Designing a minibinder against a TlpA family protein disulfide reductase

The target is a TlpA family protein disulfide reductase from Pseudostreptobacillus hongkongensis.

Target sequence: MKKILAVFTMLMFCLSCSSSSYKYINDEQVYNNIITKTKDGIVVYGTTWCPNCKQYIEQLKEIKDDLRGEVDIYLIEFPYAPSDGEFLDYEKETYEFLKKANYPFEIYIDKDGVVFNKFKIQSVPSIGYIKDSKLINNIEPRKFDKEELLKLFGK

Starting binder sequence: GVKVNPKRLEIKYRIALSQAETEEEFEEMAEQLFRLYLKAVKNLSPAEKKKLFKAFLRALEKAYERYLRSQQ

Predicted structure:
Amino acid sequence: MKKILAVFTMLMFCLSCSSSSYKYINDEQVYNNIITKTKDGIVVYGTTWCPNCKQYIEQLKEIKDDLRGEVDIYLIEFPYAPSDGEFLDYEKETYEFLKKANYPFEIYIDKDGVVFNKFKIQSVPSIGYIKDSKLINNIEPRKFDKEELLKLFGK
Amino acid sequence: GVKVNPKRLEIKYRIALSQAETEEEFEEMAEQLFRLYLKAVKNLSPAEKKKLFKAFLRALEKAYERYLRSQQ
């Protein structure tokens, strides 16, 4: 009886916690936890409501198996749309979209736009390439280019 | 009170405007965002409205500068 109630209570809390599964990230953490810890990688900065962001990510997903297995792919998402209220937290729509999309990539949330601002990102999608634990380009607007990606990160 | 976030408004409007590929698209999006701004600030104090309006204007300026560079 007591153990069953404790398990039920724990399951209720776990279900609540699991509803927000994506980590926040700031500018220092992009450097410390992504760039310097990644030998080969691709960083995509975008939003879930941006068609060009979705297109880039879907194309990247299509070629993922043609990349070396040790190439890490990171999505950094700004979790607000223009219609969001300034005083309400609408980031839940972003979380629900990302859960449904189920991209096979690491996903972080730039909740307050600190990454956008400090990395001087100008538009979405913006893409940075990591080689030898360094960005070899700014995180900047870039069209999907399969030949370039395979040259840098292909098998 | 509730804290106004002009920086968040500036960034989300810059991102939206960055999707425009033509000057006509840019102008149409700017008009739409102005209507969204008016809705967002409807019940705010004059000081808060002014602060957010300045953020809207900064978003337009920075996004238009980027748009012009993209046309080179």

All structures and binding effects described here are inferred by computation, not observed in an experiment.

What happens when the first candidate makes the change Y13I in the binder's first helix? The result is a large predicted loss. In the starting design, Y13 rests against the target's P82, and with isoleucine there the binder has no reliable modelled position on the target. Aromatic rings often stack well against proline, so a shorter, branched side chain may be a poor substitute. The starting design remains the best so far.

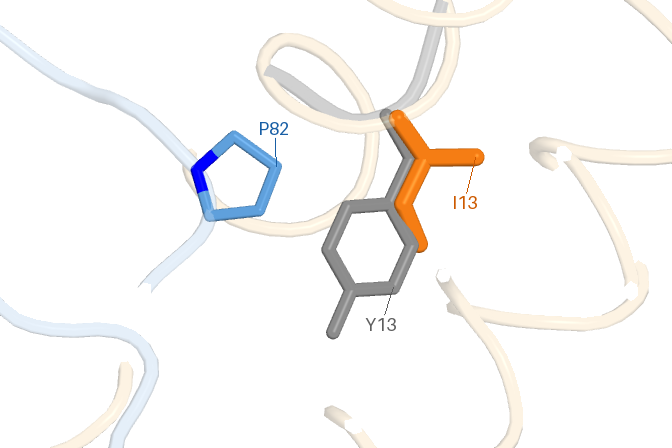
Y13I beside the target's P82, with the old side chain in gray, the new one in orange and target residues in blue. In every panel, a dashed line is a polar contact in that particular model; some don't hold up in repeat predictions, and the text doesn't count them.

How does R8L, earlier in the same helix, compare? The modelled interface improves greatly. The arginine lay against the target's Y80 and formed a salt bridge with its D112. Leucine gives up the salt bridge but still touches both residues, and it also reaches the target's F78. Elsewhere in the binder, K12 picks up the target's Y80, while A16 loses touch with P82. The likely lesson is that a compact hydrophobic group against these aromatic rings is worth more than the charge pair. R8L is carried forward, and this becomes the best design so far.

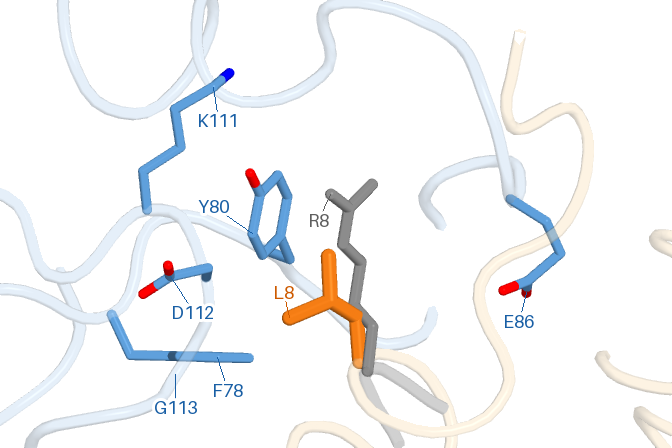
R8L with the target's F78, Y80 and D112 among the surrounding residues.

What does R14F, also in the first helix, do to this design? It is predicted to diminish binding. R14 lies against the target's F116. Phenylalanine keeps that contact and adds the target's Q122, and the binder's S18 gains a hydrogen bond to the target's S123. The contacts therefore do not explain the decline, and a busier interface need not be a better one. R14 stays.

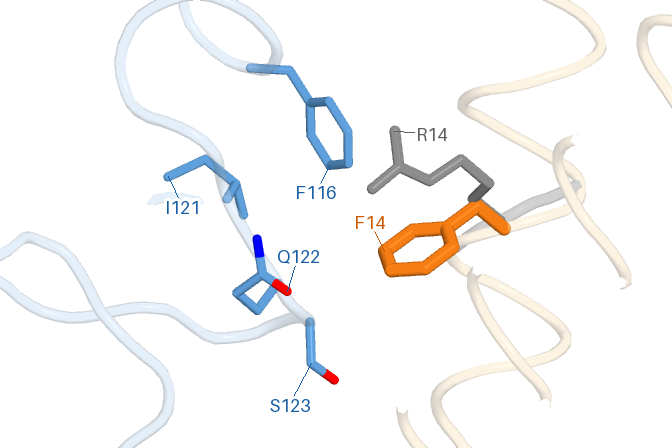
R14F near the target's F116, I121, Q122 and S123.

What about N43K, in the loop after the binder's second helix? The predicted effect is neutral. Neither asparagine nor lysine makes a lasting contact with the target, which is consistent with a position where extra length and a positive charge matter little. The change is not kept.

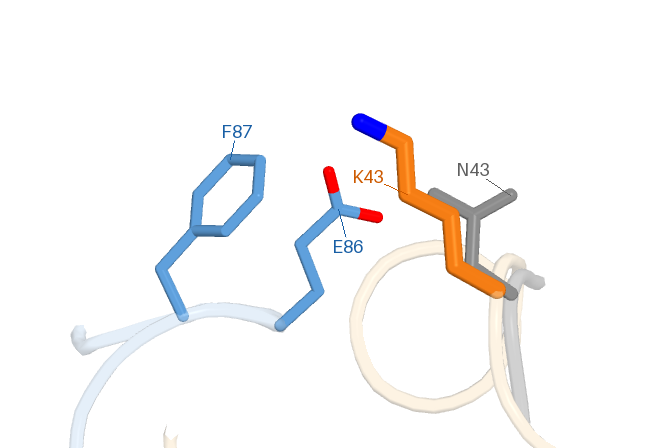
N43K shown with the target's E86 and F87.

Back at binder position 8, how does L8W fare? The modelled interface deteriorates sharply. Leucine sits against the target's F78, Y80 and D112, whereas the tryptophan candidate cannot be placed on the target with confidence. Both side chains are hydrophobic, so size and shape are the likely issue: the rigid double ring may not fit the space that leucine occupies. The best design so far keeps L8.

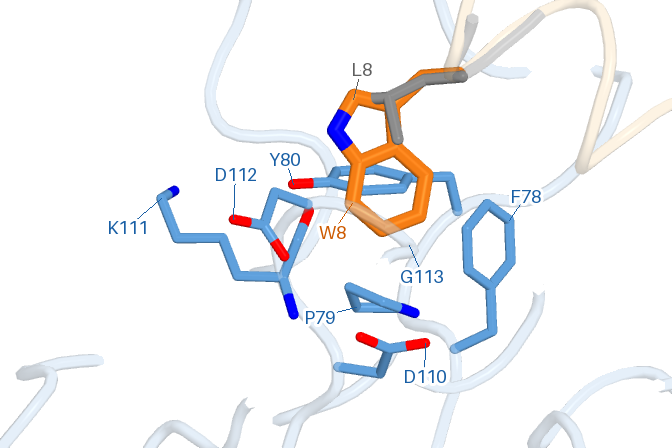
L8W laid onto the earlier design's pose, near the target's F78, Y80 and D112.

What is the effect of Q19R, toward the end of the first helix? It brings a large predicted loss. Q19 makes a hydrogen bond to the backbone of the target's V124, and with arginine no dependable binding arrangement emerges. A backbone partner offers little freedom in distance or angle. Glutamine's neutral amide plausibly meets that geometry in a way the longer, charged arginine cannot, so Q19 is retained.

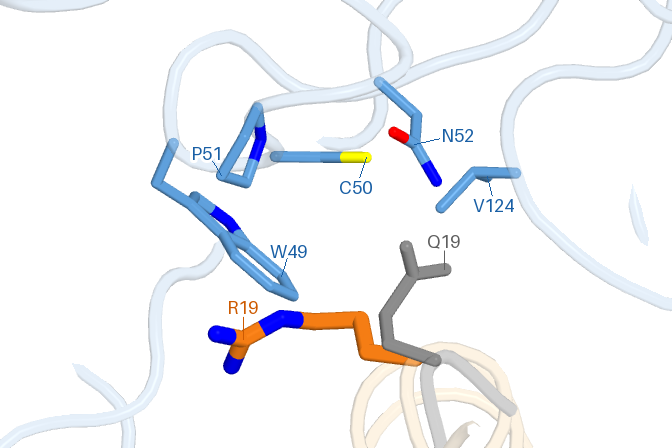
Q19R with the target's W49, C50, P51, N52 and V124.

How does the binder respond to I11S, in the middle of that helix? The predicted effect is strongly negative. I11 nestles against the target's F78, G113 and F116, a largely nonpolar patch. The small, polar serine holds no consistent contact, and the binder as a whole settles into a different pose. This suggests that I11 helps fix where the helix lies on the target. The change is dropped.

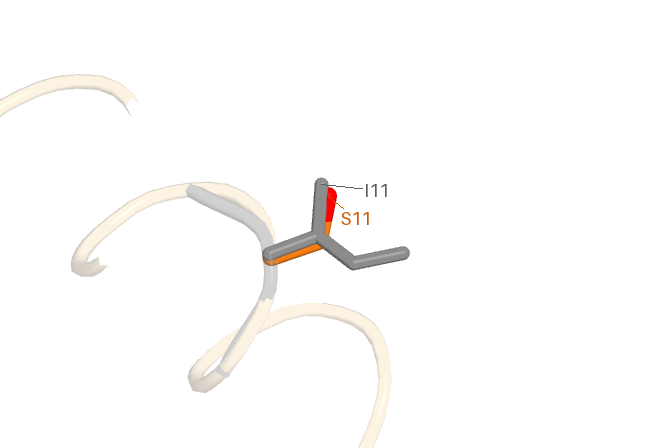
I11S with the old binder laid onto the new pose, where no target residue is close enough to be drawn.

What follows from L9F, next door to the binder's L8? The modelled interface deteriorates. L9 touches the target's E86, but phenylalanine finds no stable partner, and the contacts around it shift. The binder's K7 now meets the target's N117, and its K12 and Y13 meet F87. Meanwhile L8 loses the target's D112, and both K12 and Y13 lose P82. The ring may be nudging the helix away from a more favorable seat. L9 stays in place.

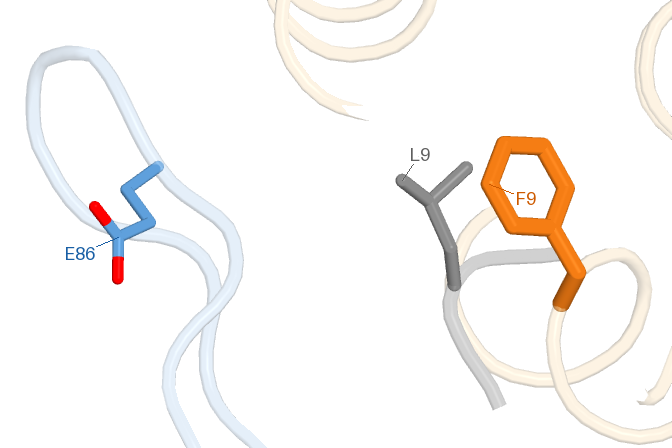
L9F beside the target's E86.

What does K12W do, one turn further along the helix? This change is predicted to diminish binding. K12 lies along the target's F78, Y80, A81 and P82, with a hydrogen bond to the backbone of G85 and a salt bridge to E86. Tryptophan keeps Y80, A81 and P82, adds F87 and hydrogen-bonds to the backbone of A81, but it gives up F78 and both of lysine's polar links. The binder's L9 gains the target's F87 and its L36 gains G85, while Y13 comes away from P82. One reading is that the bulky ring disturbs how neighboring binder residues meet this target loop. The candidate is set aside.

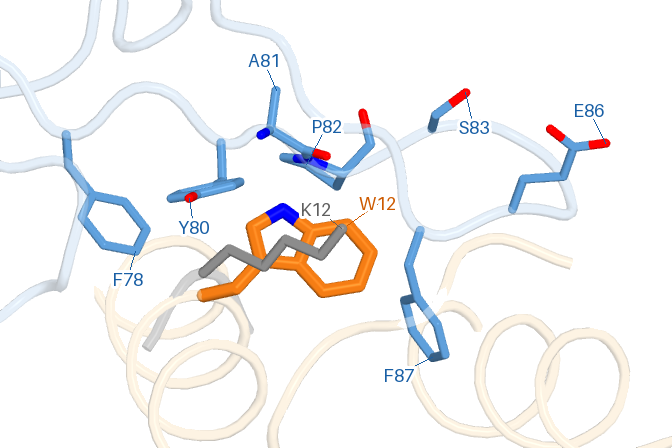
K12W alongside the target's F78, Y80, A81, P82, E86 and F87.

And K12Y, at the same position? Here too there is a predicted loss. Tyrosine touches the target's W49, A81 and P82, without lysine's hydrogen bond, salt bridge or contacts with F78 and Y80. The binder's L9 and A40 gain the target's F87, but Y13 and L33 both lose P82, and L36 loses S83. Each aromatic replacement thus separates Y13 from the proline, which hints at crowding against this loop. The best design so far still carries R8L alone.

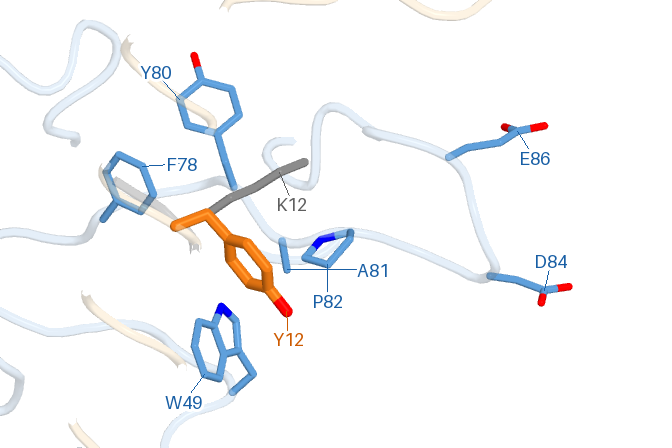
K12Y with the target's W49, A81, P82 and E86 among its neighbors.

Moving to the binder's third helix, what comes of R66A? It is predicted to diminish binding substantially. R66 stretches across the target's Q122 and S123, while alanine only grazes Q122. A new contact between the binder's L36 and the target's D84 does not make up the difference. The third helix appears to need a long side chain to reach this target loop, and R66 is kept.

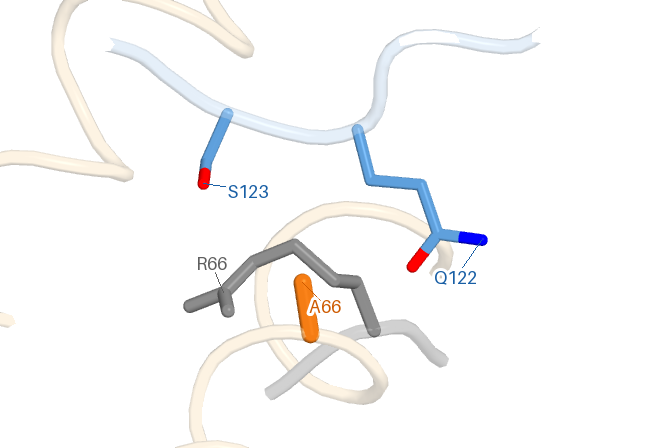
R66A opposite the target's Q122 and S123.

How does K12A, back in the first helix, compare with the best design so far? It gives a predicted gain. Of all lysine's partners on the target, alanine keeps only P82, so the salt bridge to E86 and the hydrogen bond to G85 are gone. The binder's L36 gains the target's D84. Taken with the tryptophan and tyrosine results, this suggests that a small side chain lets the target loop sit comfortably against the binder, and that lysine's polar links were not paying for its size. Alanine also favors helix formation, which may contribute. K12A joins R8L in the new best design so far.

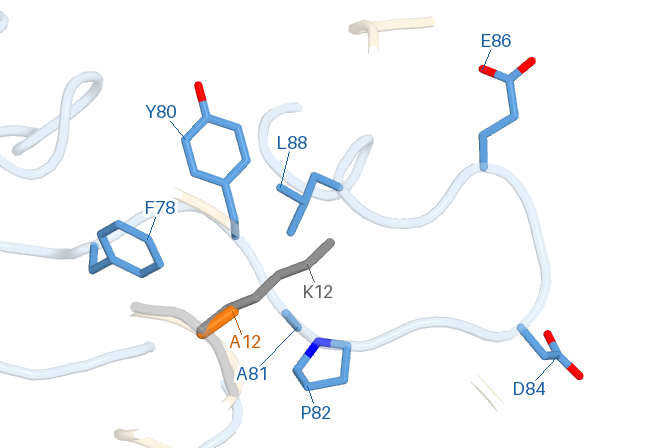
K12A near the target's Y80, A81, P82, D84 and E86.

What does L36M, in the second helix, do on this new background? The modelled interface is essentially unchanged. Methionine touches the target's P82, S83 and D84, just as leucine does. Either medium-sized hydrophobic side chain seems able to cover this stretch of loop, and the design keeps L36.

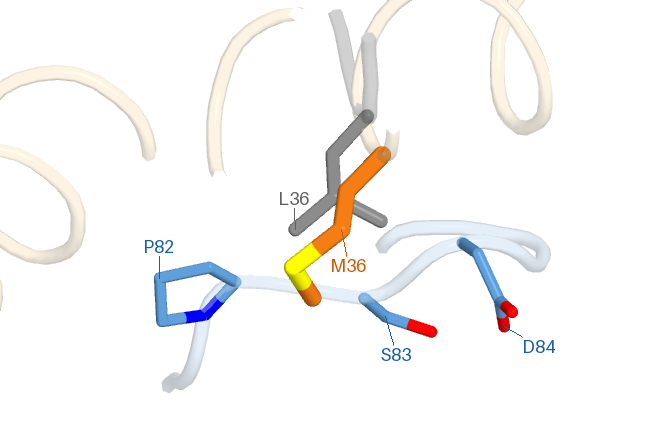
L36M against the target's P82, S83 and D84.

What about the same swap in the first helix, L9M? The predicted effect is again neutral. In the best design so far, L9 rests on the target's F87, and methionine does likewise. The position seems to accept a flexible, non-aromatic side chain more readily than it accepted phenylalanine, although that was tried before K12A. L9 is left as it is.

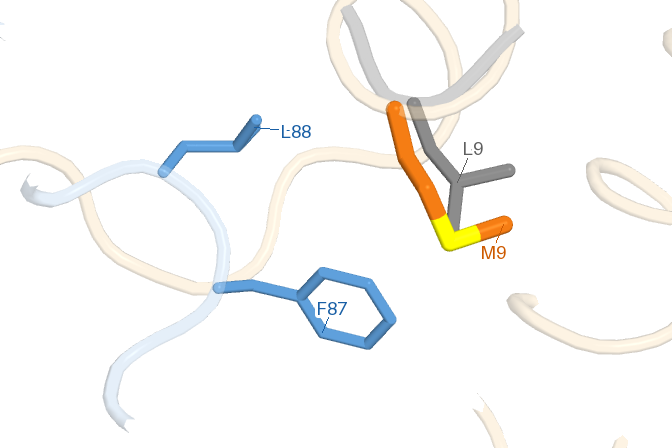
L9M next to the target's F87 and L88.

How does R14K, which exchanges one positive side chain for another, turn out? It produces a large predicted loss. Lysine touches the target's F116 just as arginine does, so the contacts offer no explanation. Since phenylalanine also fell short here, neither charge nor a flat group alone seems sufficient. Arginine's guanidinium combines the two and can lie against an aromatic ring, though this is only a possible reason. R14 remains.

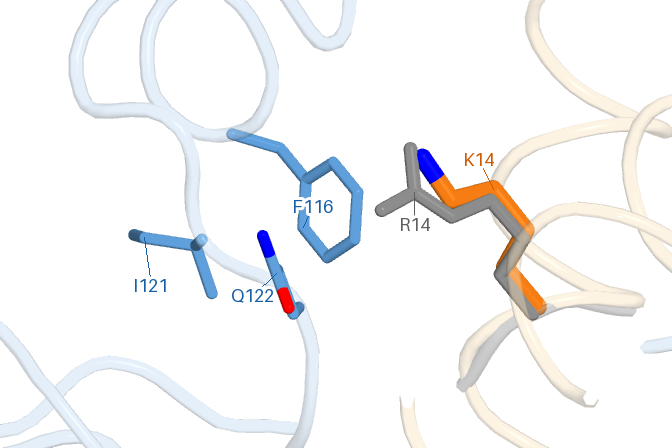
R14K by the target's F116, I121 and Q122.

What happens with L8A, at binder position 8 once more? The predicted effect is negative. Alanine keeps the target's Y80 but no longer reaches F78 or D112, and at the other end of the interface the binder's R66 loses the target's S123. Alongside arginine and tryptophan, this points to a site that prefers a medium-sized hydrophobic group, big enough to reach F78 yet compact enough to fit. Leucine is retained.

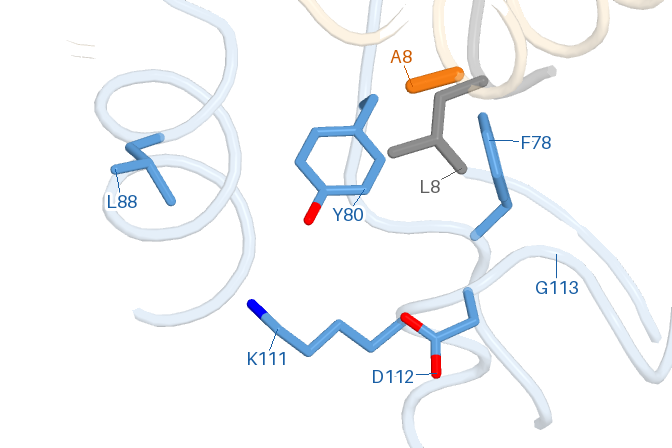
L8A with the target's F78, Y80 and D112 nearby.

What is the result of I11L, a swap between isomers in the first helix? The modelled interface deteriorates severely. Isoleucine fits against the target's F78, G113 and F116, but the leucine candidate has no trustworthy pose. The two side chains have the same size and similar hydrophobicity, and differ in where they branch. Together with the serine result, this suggests that the patch needs a particular nonpolar shape. I11 stays.

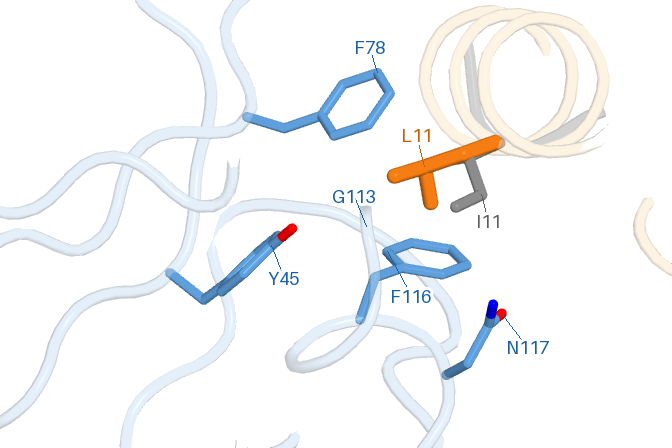
I11L laid onto the earlier design's pose, near the target's F78, G113 and F116.

What does reversing a charge in the third helix with R66E do? It is predicted to diminish binding. Glutamate still lies against the target's Q122 but loses S123, which arginine also covers. The decline is milder than with alanine, though that candidate was built before K12A. Both results fit the idea that reach matters here, and an effect of charge cannot be ruled out. The change is not adopted.

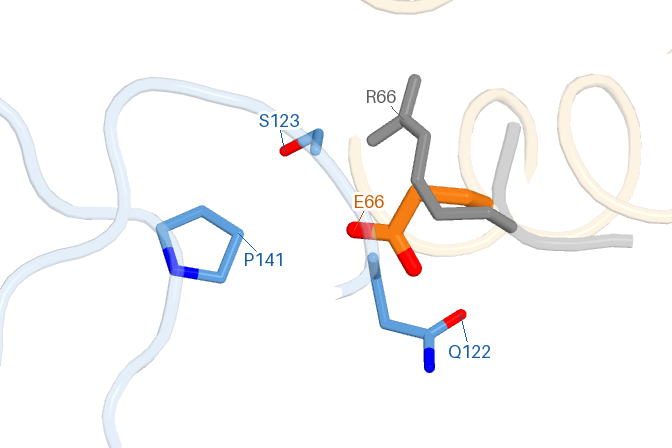
R66E facing the target's Q122 and S123, with P141 also drawn.

The best design overall carries R8L and K12A. It shows a large predicted gain over the starting binder, and its interface is modelled with confidence.

Final binder sequence: GVKVNPKLLEIAYRIALSQAETEEEFEEMAEQLFRLYLKAVKNLSPAEKKKLFKAFLRALEKAYERYLRSQQ

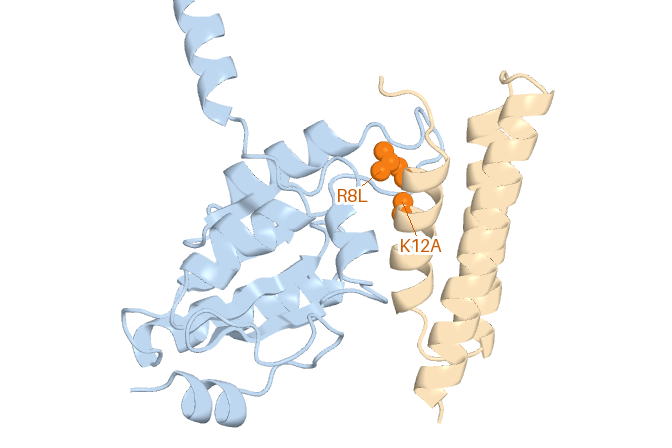
The whole final complex, with the target in pale blue, the binder in pale orange and the side chains that differ from the start as orange spheres.

For this target, the predictions favor a first helix that presents well-fitted hydrophobic side chains to the aromatic surface of F78, Y80 and F116. That means leucine at binder position 8 and isoleucine specifically at position 11. The binder's I15, which was never varied, extends this surface to the target's T47, W49 and V124. Against the target loop from P82 to F87, the predictions favor a small alanine at binder position 12, tyrosine at 13, and leucine or methionine at 9 and 36.

On the polar side, they favor keeping the binder's R14 against the target's F116, its Q19 hydrogen-bonded to N52 and the V124 backbone, and its long R66 across Q122 and S123. The binder's R69, also untested, adds a hydrogen bond to Q122, while position 43 makes no lasting contact and accepts lysine.

The predictions argue against tryptophan or alanine at binder position 8, aromatic rings at 9, 12 and 14, arginine at 19, and shorter side chains at 13 and 66. Even conservative swaps at 11 and 14 are predicted to be costly. The starting salt bridges to the target's D112 and E86 need not be preserved, since the modelled interface improves with the changes that remove them.